# Reading an Interface: A Nanobody Against a Flagellar Hook-Length Control-Like Domain

The site on this target poses a mixed chemical problem. One part is helical and offers greasy and aromatic side chains with polar ones scattered among them. Beside it runs the exposed edge of a strand, where backbone groups are free to hydrogen bond and charged side chains of both signs stand close together. A binder has to bury apolar surface on the first part and satisfy polar groups on the second, using neighboring residues of the same loops.

The target is a flagellar hook-length control protein-like C-terminal domain-containing protein from Erwiniaceae. Proteins of the hook-length control family help set how long the flagellar hook grows. The binder is a nanobody, a single antibody domain that reaches its target mainly through three loops, the CDRs. Every structure and every outcome below is a computed prediction, and no experiment has tested any of them.

Target sequence: MGTPAWQQSLGQQLACFTRNGIQHAELRLHPEELGSIQITLQLKNEQAQMHFVSASHQVRAAIEAAVPHLRSSLAESGIELGQSSVGADSSSRLE

Starting binder sequence: EVQLVESGGGLVQPGGSLRLSCAASGFTDDDYLTAWFRQAPGKEREGVSGIFEAFDLYYYADSVKGRFTISSDNAKNTVYLQMNSLRPEDTAVYYCARAPLNQIDTFSPEQFPYWGKGTLVTVSS

Folding the sequences together gives this model.
């Protein structure tokens, strides 16, 4: 979890999700104490929009640090990342 | 011989819950996408939820987000779909499907080589 290879594989899967119109995903972390990441995906203006939600400050910081690598991985899969955001709860939407 | 066997379907009232199981056997130790599809009378088969087992990465259709939860028990080679807050619109035959990750280009039914026989879920008063 969190390794460069793992981040690249995640980017490839999210690109596939985006191309297929999947709007809701969940990534369950190990160990379980880290909880899960809720992912909202939208394709807008031919760009992917992504919102990540985690109750853990530590996990949110890791997601924010991973965004540049995720952007690169998505671009290699043909998906341009437009907006991304990280929030603490699902009541926040990408804005 | 590979096999997918669904179970857990039945009749339930609106607002109720059911848990579907998809037991897999005979598959290699490769990485798979396992997905639930459903087909209501007179409609085309549609995707509901799926899991990339190697990454614990899950997805959901908009119509079921927040109500359905997909999970897996790798020791039992079983994928579950927990369906809560069921509505009459959820009435359908639910199918478990599986594809090797290297063969998936889209999530349409045509891309999945392996299917179970389905289990009927009826949500009705």
């Amino acid at each position: 979890m969190g390794t460069p290879a793992w981040q690249q594989s995640l980017g490839q899967q999210l690109a596939c999700f985006t191309r297929n119109g999947i709007q809701h995903a969940e990534l369950r972390l190990h160990p379980e104490e880290l909880g899960s990441i809720q992912i909202t995906l939208q394709l807008k203006n031919e760009q992917a929009q992504m919102h990540f939600v985690s109750a853990s400050h530590q996990v949110r910081a890791a997601i924010e640090a991973a965004v540049p690598h995720l952007r690169s991985s998505l671009a290699e899969s043909g998906i341009e990342l437009g907006q991304s955001s990280v929030g603490a709860d699902s009541s926040s939407r990408l804005e | 011989e590979v096999q997918l066997v669904e179970s857990g379907g039945g009749l339930v009232q609106p607002g109720g819950s059911l848990r579907l199981s998809c037991a897999a056997s005979g598959f290699t130790d490769d990485d798979y996408l396992t997905a639930w599809f459903r087909q209501a009378p007179g409609k085309e088969r549609e995707g509901v939820s799926g899991i990339f087992e190697a990454f614990d990465l899950y997805y959901y259709a908009d119509s079921v987000k927040g109500r359905f939860t997909i999970s897996s028990d790798n020791a039992k080679n079983t994928v579950y779909l927990q369906m809560n807050s069921l509505r009459p619109e959820d009435t359908a035959v639910y199918y478990c499907a599986r594809a090797p990750l290297n063969q998936i280009d889209t999530f349409s039914p045509e891309q999945f080589p392996y299917w179970g026989k389905g289990t009927l879920v009826t949500v009705s008063s």

Residues are numbered sequentially along each chain, so the binder's numbers are not those of an antibody numbering scheme. In the starting model, the binder's CDR2 does most of the work. Phe52, Phe55 and Leu57 face the target's helical side, around Ser9, Gln13 and Phe17, while Asp56 and Tyr58 pair through their backbones with target strand residues Arg28 and Glu26. In CDR3, Phe107 reaches target residues Cys16, Phe17, Asn20 and Ile22. The starting design is the first incumbent, and each trial is judged against the incumbent of its moment.

## CDR2 where helix meets strand

Evaluate Leu57 to Trp together with Tyr58 to Asp: better binder, worse binder, or equivalent? In the incumbent, Leu57 nestles among the target's Gln13, Phe17 and Leu27. Tyr58 shares a backbone hydrogen bond with Glu26 and lies against Glu26 and Arg28.

The pair is predicted to be a worse binder, and the incumbent stays. The model does not place either new side chain reliably, so no new contacts can be read. One plausible reason is that Asp58 brings a negative charge next to the target's Glu26, but this trial cannot divide the blame between the two mutations.

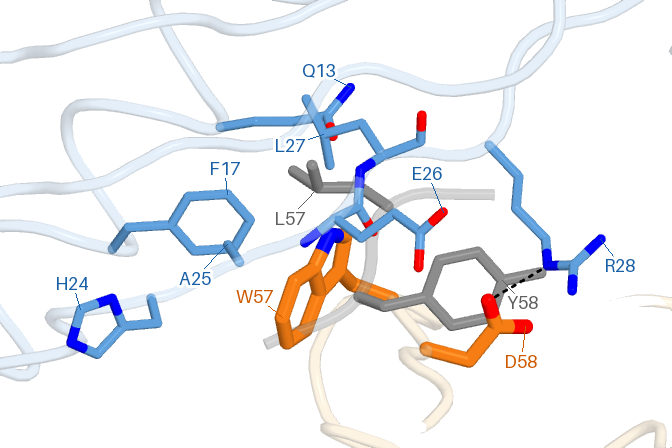
Leu57 to Trp and Tyr58 to Asp, with the old side chains in gray, the new ones in orange and target residues including Gln13, Phe17, Glu26, Leu27 and Arg28 in blue. Throughout, dashed lines are the polar contacts of just the one model drawn; only those that persist from model to model count as bonds in the text.

Does combining Asp56 to Glu with Leu57 to Phe render the binder less effective at binding the target? Asp56 makes a backbone hydrogen bond with the target's Arg28, lies against Arg28 and His30, and forms a further hydrogen bond to His30. Leu57 fills the same apolar spot as before.

Yes, less effective, by prediction, and the incumbent is unchanged. Again the variant's pose is too uncertain to list contacts. Glu keeps the charge of Asp and Phe keeps the greasy character of Leu, so a change of size is the likelier source of trouble, though which residue causes it remains open.

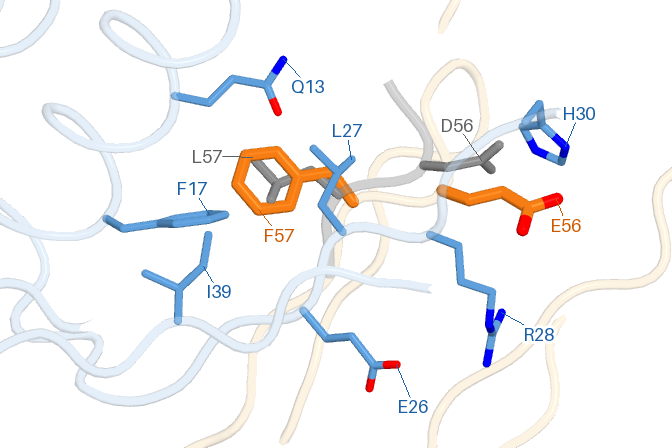
Asp56 to Glu and Leu57 to Phe, shown with target residues including Gln13, Phe17, Leu27, Arg28 and His30.

## Aromatic residues around Phe17 and Ile22

Is the pair Tyr59 to Trp and Phe107 to Tyr deleterious to binding of the target? Tyr59, in CDR2, rests on the target's Phe17 and Ile22. Phe107, in CDR3, covers Cys16, Phe17, Asn20 and Ile22, and its backbone hydrogen bonds to Asn20.

No, the pair is predicted to be neutral, so the incumbent carries on. Trp59 still meets Phe17 and Ile22, and Tyr107 keeps all of its predecessor's contacts, including the backbone hydrogen bond. The likely reason is that both mutations exchange one aromatic ring for another, leaving the buried surface much as it was.

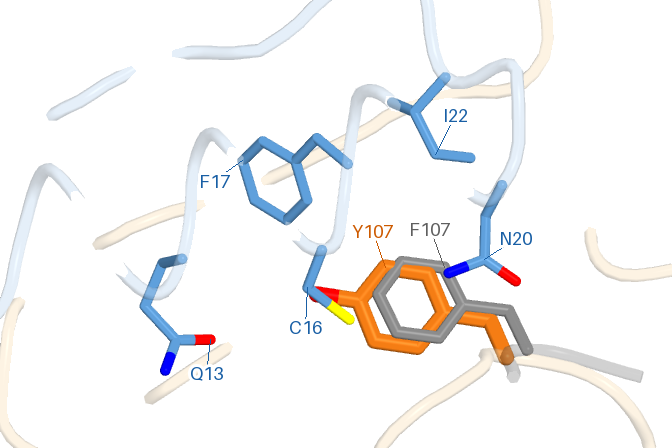
Phe107 to Tyr, shown with target residues Gln13, Cys16, Phe17, Asn20 and Ile22.

Does Tyr59 to Glu, made along with Thr106 to His, confer improved recognition of the target? Tyr59 holds its place on Phe17 and Ile22, while Thr106 in CDR3 only grazes the target's Asn20.

No, recognition is predicted to worsen, and the incumbent remains. Neither new residue is positioned with any certainty. A charged Glu is poorly suited to a spot lined by Phe17 and Ile22, which may explain the loss, but His106 arrives at the same time and cannot be cleared here.

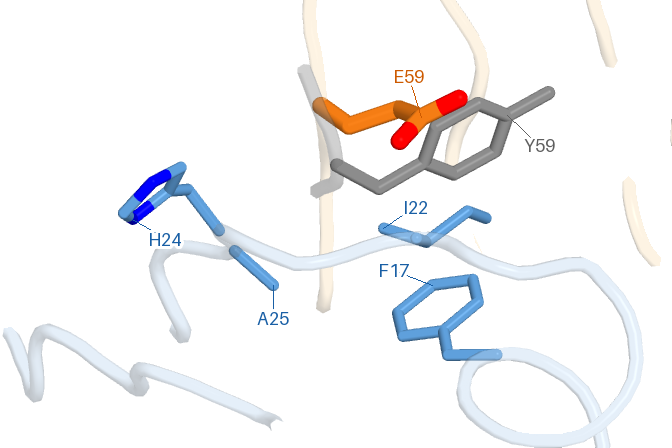
Tyr59 to Glu, shown with target residues Phe17, Ile22, His24 and Ala25.

## Along the strand edge

Does Asp56 to Glu, now on its own, improve binding, or is it a liability? Asp56 has its backbone hydrogen bond with Arg28, its hydrogen bond to His30, and contact with both side chains.

Neither; it is predicted to be neutral, and the incumbent is kept. Glu56 retains both hydrogen bonds and still touches His30, though it no longer lies against Arg28. Preserving the negative charge probably accounts for the small effect. The result also bears on the earlier pair with Phe57: since Glu56 alone costs nothing noticeable, suspicion shifts toward Phe57, unless the two interfere with each other.

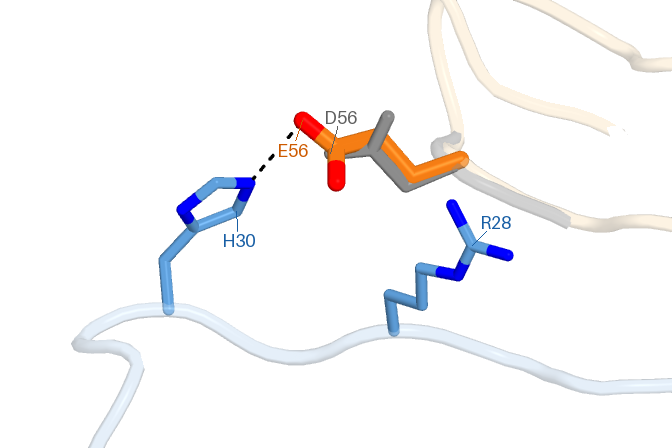
Asp56 to Glu, shown with target residues Arg28 and His30.

Evaluate Phe52 to Trp: better binder, worse binder, or equivalent? Phe52, in CDR2, sits on the helical side against the target's Gln13 and Phe17.

It is modelled as a worse binder, so Phe52 stays in the incumbent. The Trp variant has no trustworthy placement. Both residues are aromatic and largely apolar, so the extra bulk of Trp is the natural suspect, although no contact confirms it.

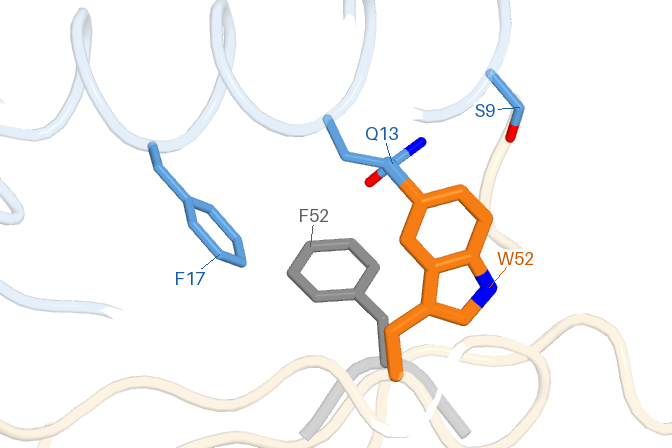
Phe52 to Trp, shown with target residues Ser9, Gln13 and Phe17.

Does Tyr58 to Asp alone render the binder less effective at binding the target? Tyr58 pairs through its backbone with Glu26 and lays its side chain along Glu26 and Arg28.

Yes, it is expected to be less effective, and the incumbent stands. The pose is unsettled once more. Asp gives up the broad aromatic surface of Tyr and sets a negative charge near Glu26, which may outweigh any attraction to Arg28. This mutation is therefore enough to cause a loss by itself, so the first trial says little about Trp57.

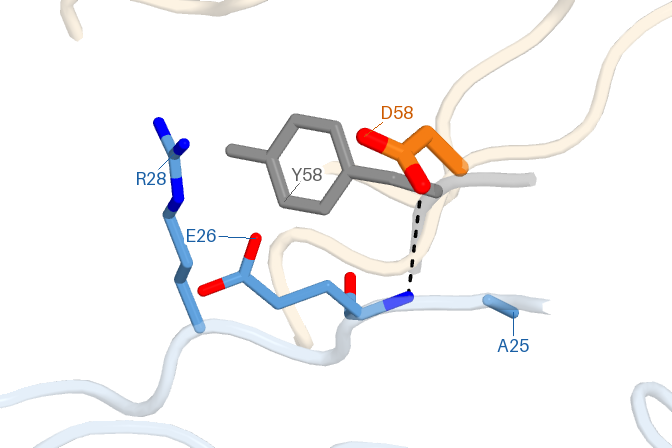
Tyr58 to Asp, shown with target residues Ala25, Glu26 and Arg28.

## The far end of CDR3

Is the pair Ser108 to Arg and Gln111 to Asn deleterious to binding of the target? Both positions lie in CDR3, just beyond Phe107, and neither old side chain has a lasting contact with the target.

No; the pair is predicted to be advantageous, and the design carrying Arg108 and Asn111 becomes the new incumbent. The contacts hardly explain this. Arg108 only skims the target's Asn20, and Asn111 touches nothing consistently. The gain belongs to the pair, with no way to tell which mutation supplies it.

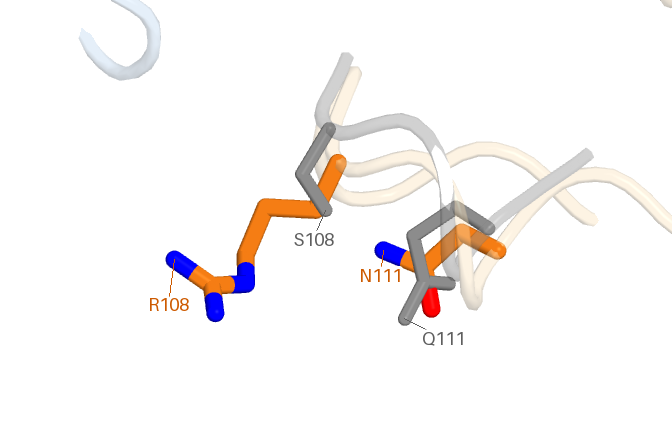
Ser108 to Arg and Gln111 to Asn, a view in which no target residue is close enough to be drawn.

## Tyr59 and Leu57, side by side

Does Tyr59 to Phe confer improved recognition of the target? Tyr59 still rests on Phe17 and Ile22, and the mutation removes only its hydroxyl group.

No, recognition is predicted to worsen, leaving the incumbent in place. The new ring's position is not dependable. Because the hydroxyl is all that separates the two residues, it appears to matter, yet the model lists no hydrogen bond from Tyr59 to the target, so its role stays unexplained.

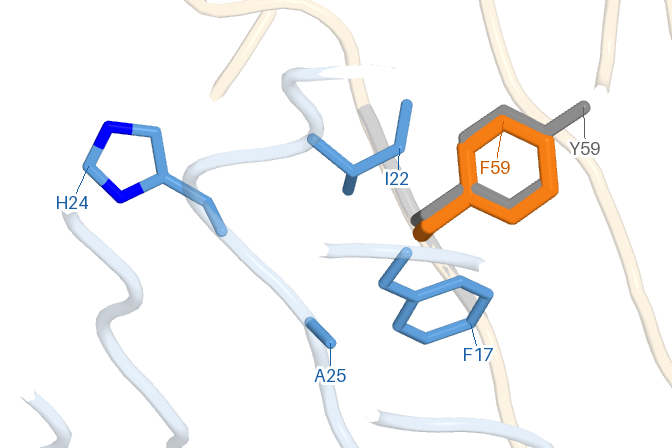
Tyr59 to Phe, shown with target residues Phe17, Ile22, His24 and Ala25.

Does Leu57 to Ala, combined with Leu101 to Phe, improve binding, or is it a liability? Leu57 occupies its spot among Gln13, Phe17 and Leu27. Leu101, in CDR3, lightly brushes Gln13.

It is a liability, and a large one by prediction; the incumbent stays. Neither replacement can be located with assurance. Ala is much smaller than Leu and would bury less apolar surface, a reasonable partial explanation, but the share due to Phe101 is unknown.

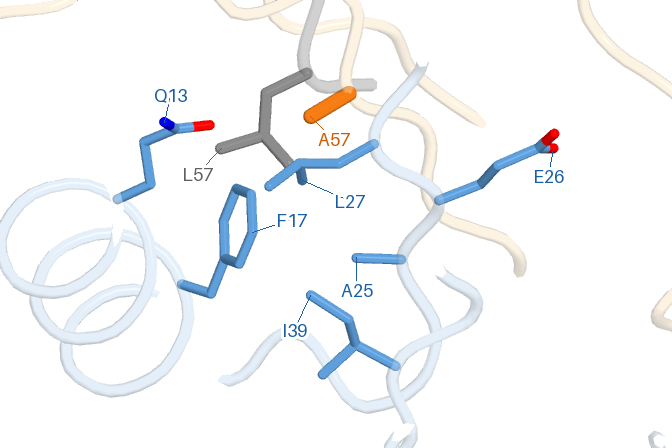
Leu57 to Ala, shown with target residues including Gln13, Phe17, Glu26 and Leu27.

Evaluate Tyr59 to Glu by itself: better binder, worse binder, or equivalent? The old residue's contacts are again with the target's Phe17 and Ile22.

A worse binder, the model predicts, and the incumbent holds. There is no reliable pose to inspect. Glu's charge fits badly beside two apolar side chains, and here no second mutation shares the blame. The earlier pairing with His106 can thus be accounted for by Glu59, without showing that His106 is harmless.

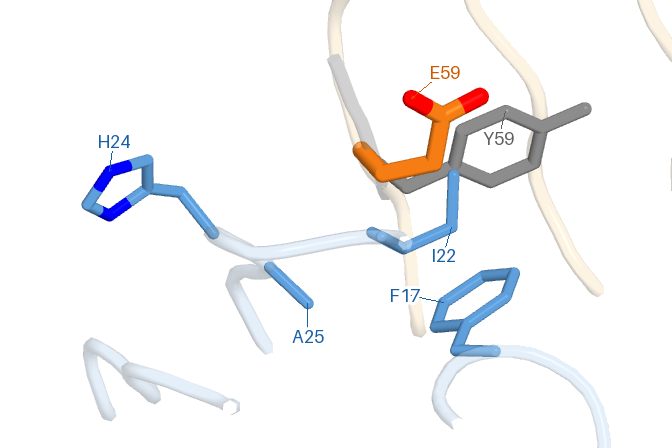
Tyr59 to Glu, shown with target residues Phe17, Ile22, His24 and Ala25.

Does the pair Leu57 to Arg and Phe107 to Met render the binder less effective at binding the target? Leu57 touches Gln13, Phe17 and Leu27; Phe107 spans Cys16, Phe17, Asn20 and Ile22 and adds its backbone hydrogen bond to Asn20.

Yes, far less effective in the prediction, so both old residues stay. The contacts of the variant cannot be read. Arg would carry a positive charge into a largely apolar spot, while Met would give up an aromatic ring. Either could hurt, and the trial does not separate them.

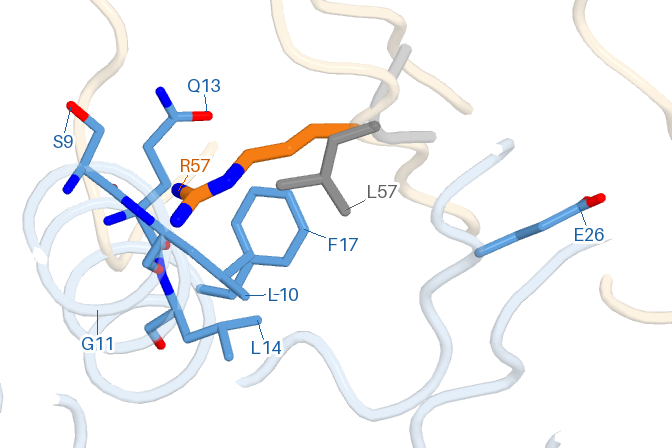
Leu57 to Arg, laid onto the earlier design's pose, with target residues including Gln13, Leu14, Phe17 and Glu26.

Is Leu57 to Gln, joined by Tyr59 to Phe, deleterious to binding of the target? These two neighbors in CDR2 cover Gln13, Phe17 and Leu27 from position 57, and Phe17 and Ile22 from position 59.

Yes, strongly deleterious, according to the model, and the incumbent is retained. Neither side chain has a settled position. Phe59 alone brings a smaller predicted loss against this same incumbent, which hints that Gln57 adds a cost of its own. Its polar side chain would be a poor match for Phe17 and Leu27.

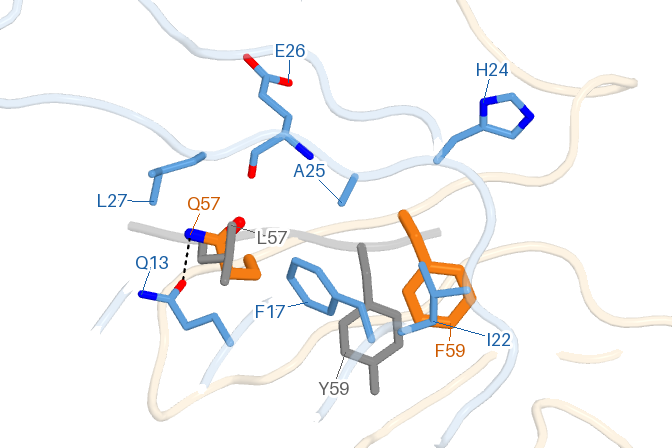
Leu57 to Gln and Tyr59 to Phe, shown with target residues including Gln13, Phe17, Ile22 and Leu27.

Does Leu57 to Phe with Tyr59 to Ser confer improved recognition of the target? The same two CDR2 positions change, and the same contacts are at stake.

No, recognition is predicted to worsen, and the incumbent persists. The pose gives no firm contacts. Ser is far smaller than Tyr and has no ring to cover Phe17 and Ile22, so it probably contributes, with Phe57 a possible second cause.

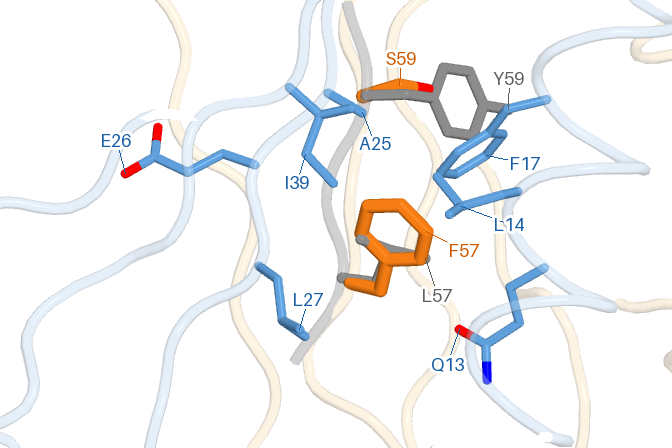
Leu57 to Phe and Tyr59 to Ser, shown with target residues including Gln13, Leu14, Phe17 and Leu27.

## Strand edge and CDR3 together

Does Asp56 to Glu, paired with Thr106 to Ser, improve binding, or is it a liability? Asp56 holds its hydrogen bonds with Arg28 and His30, and Thr106 just reaches Asn20.

The pair is a predicted liability, and the incumbent remains. No dependable contacts are available to explain it. Glu56 is neutral alone in the starting design, but the incumbent now carries Arg108 and Asn111, so that earlier result may not transfer. Ser106 is equally untested alone.

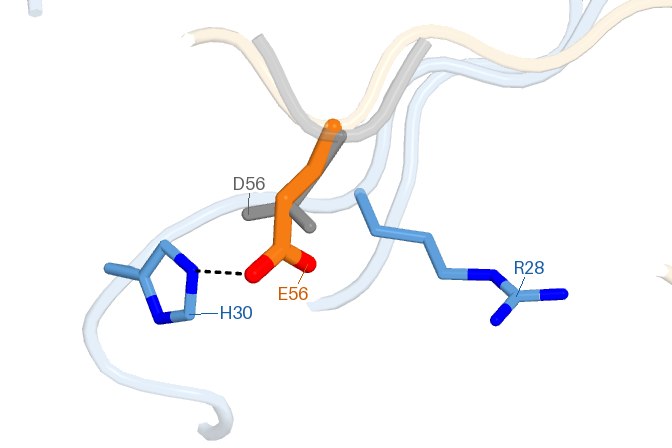
Asp56 to Glu, shown with target residues Arg28 and His30.

Evaluate Tyr58 to Phe together with Thr106 to Ser: better binder, worse binder, or equivalent? In this incumbent, Tyr58 has its backbone hydrogen bond with Glu26, contact with Glu26 and Arg28, and also a hydrogen bond to Arg28. Thr106 makes only slight contact with Asn20.

A better binder, by prediction, and the design with Phe58 and Ser106 becomes the new incumbent. Phe58 keeps the backbone hydrogen bond and the contact with Glu26 and Arg28, but loses the hydrogen bond to Arg28. Nearby, Asp56 gains a salt bridge with Arg28 and gives up its contact with His30. That new charge pairing may help, though Ser106, still only near Asn20, changes too, and the credit cannot be split.

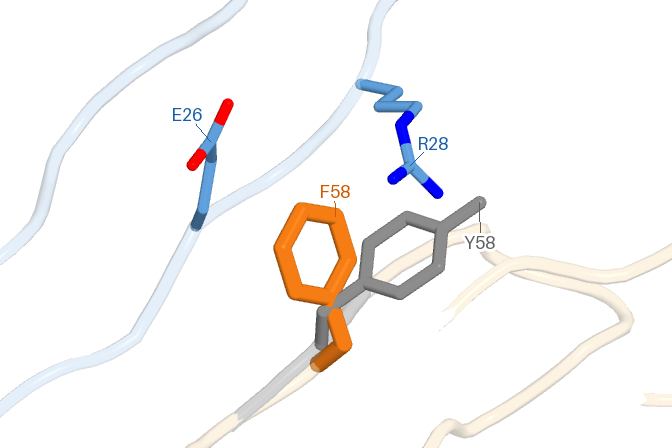
Tyr58 to Phe, shown with target residues Glu26 and Arg28.

## Position 55 on the helical side

Does Phe55 to Met render the binder less effective at binding the target? Phe55, in CDR2, touches only the target's Ser9 in this incumbent.

No, far more effective, the model predicts, and the design with Met55 is the new incumbent. Met55 reaches Trp6, Ser9, Leu10 and Gln13. A flexible, apolar side chain probably suits this patch better than a rigid ring, and as the only mutation in the trial it earns the predicted gain.

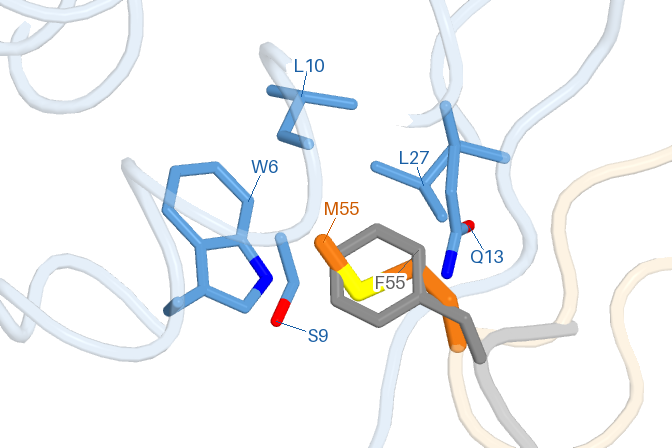
Phe55 to Met, shown with target residues Trp6, Ser9, Leu10, Gln13 and Leu27.

The last incumbent is the overall best, predicted to be far better than the starting design. It carries Met55, Phe58, Ser106, Arg108 and Asn111.

Final binder sequence: EVQLVESGGGLVQPGGSLRLSCAASGFTDDDYLTAWFRQAPGKEREGVSGIFEAMDLFYYADSVKGRFTISSDNAKNTVYLQMNSLRPEDTAVYYCARAPLNQIDSFRPENFPYWGKGTLVTVSS

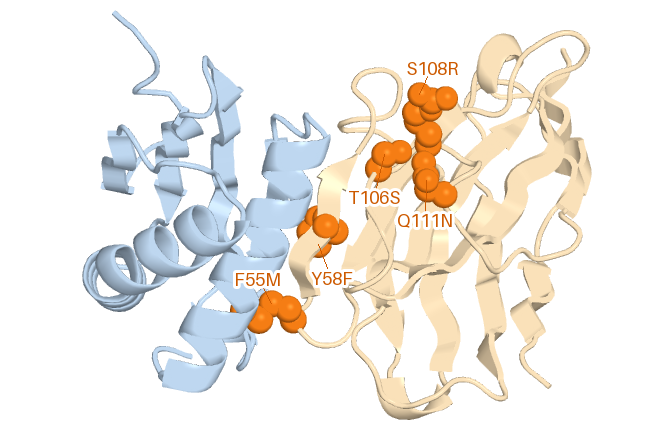
The whole final complex, with the target in pale blue, the binder in pale orange and the side chains that differ from the start as orange spheres.

## What this target wants from a binder

The predictions favor a CDR2 that is apolar toward the helix and well paired along the strand. At position 55, they favor flexible, apolar Met, which reaches Trp6 and Leu10 as well as Ser9 and Gln13. At position 52, they favor Phe over the bulkier Trp. Position 57 seems to want Leu: every pair that replaces it is predicted to lose, whether with Ala, Gln, Arg, Phe or Trp. It is never changed alone, however, so that lesson is strong in pattern but not isolated.

On the strand edge, a negative charge at position 56 suits Arg28 and His30. Asp is the safer choice, since Glu is neutral alone but part of a losing pair later. Position 58 favors an aromatic residue beside Glu26 and Arg28, and Asp is best avoided there. Phe58 appears in a winning pair, so its own share is uncertain.

Position 59 favors Tyr against Phe17 and Ile22. Trp is tolerated in a neutral pair, while Phe and Glu each lose alone. In CDR3, an aromatic residue at position 107 looks sensible: Tyr passes in that same neutral pair, and Met appears only in a heavily losing one. Arg108 with Asn111 is worth keeping as a pair, even though the contacts do not say why it helps.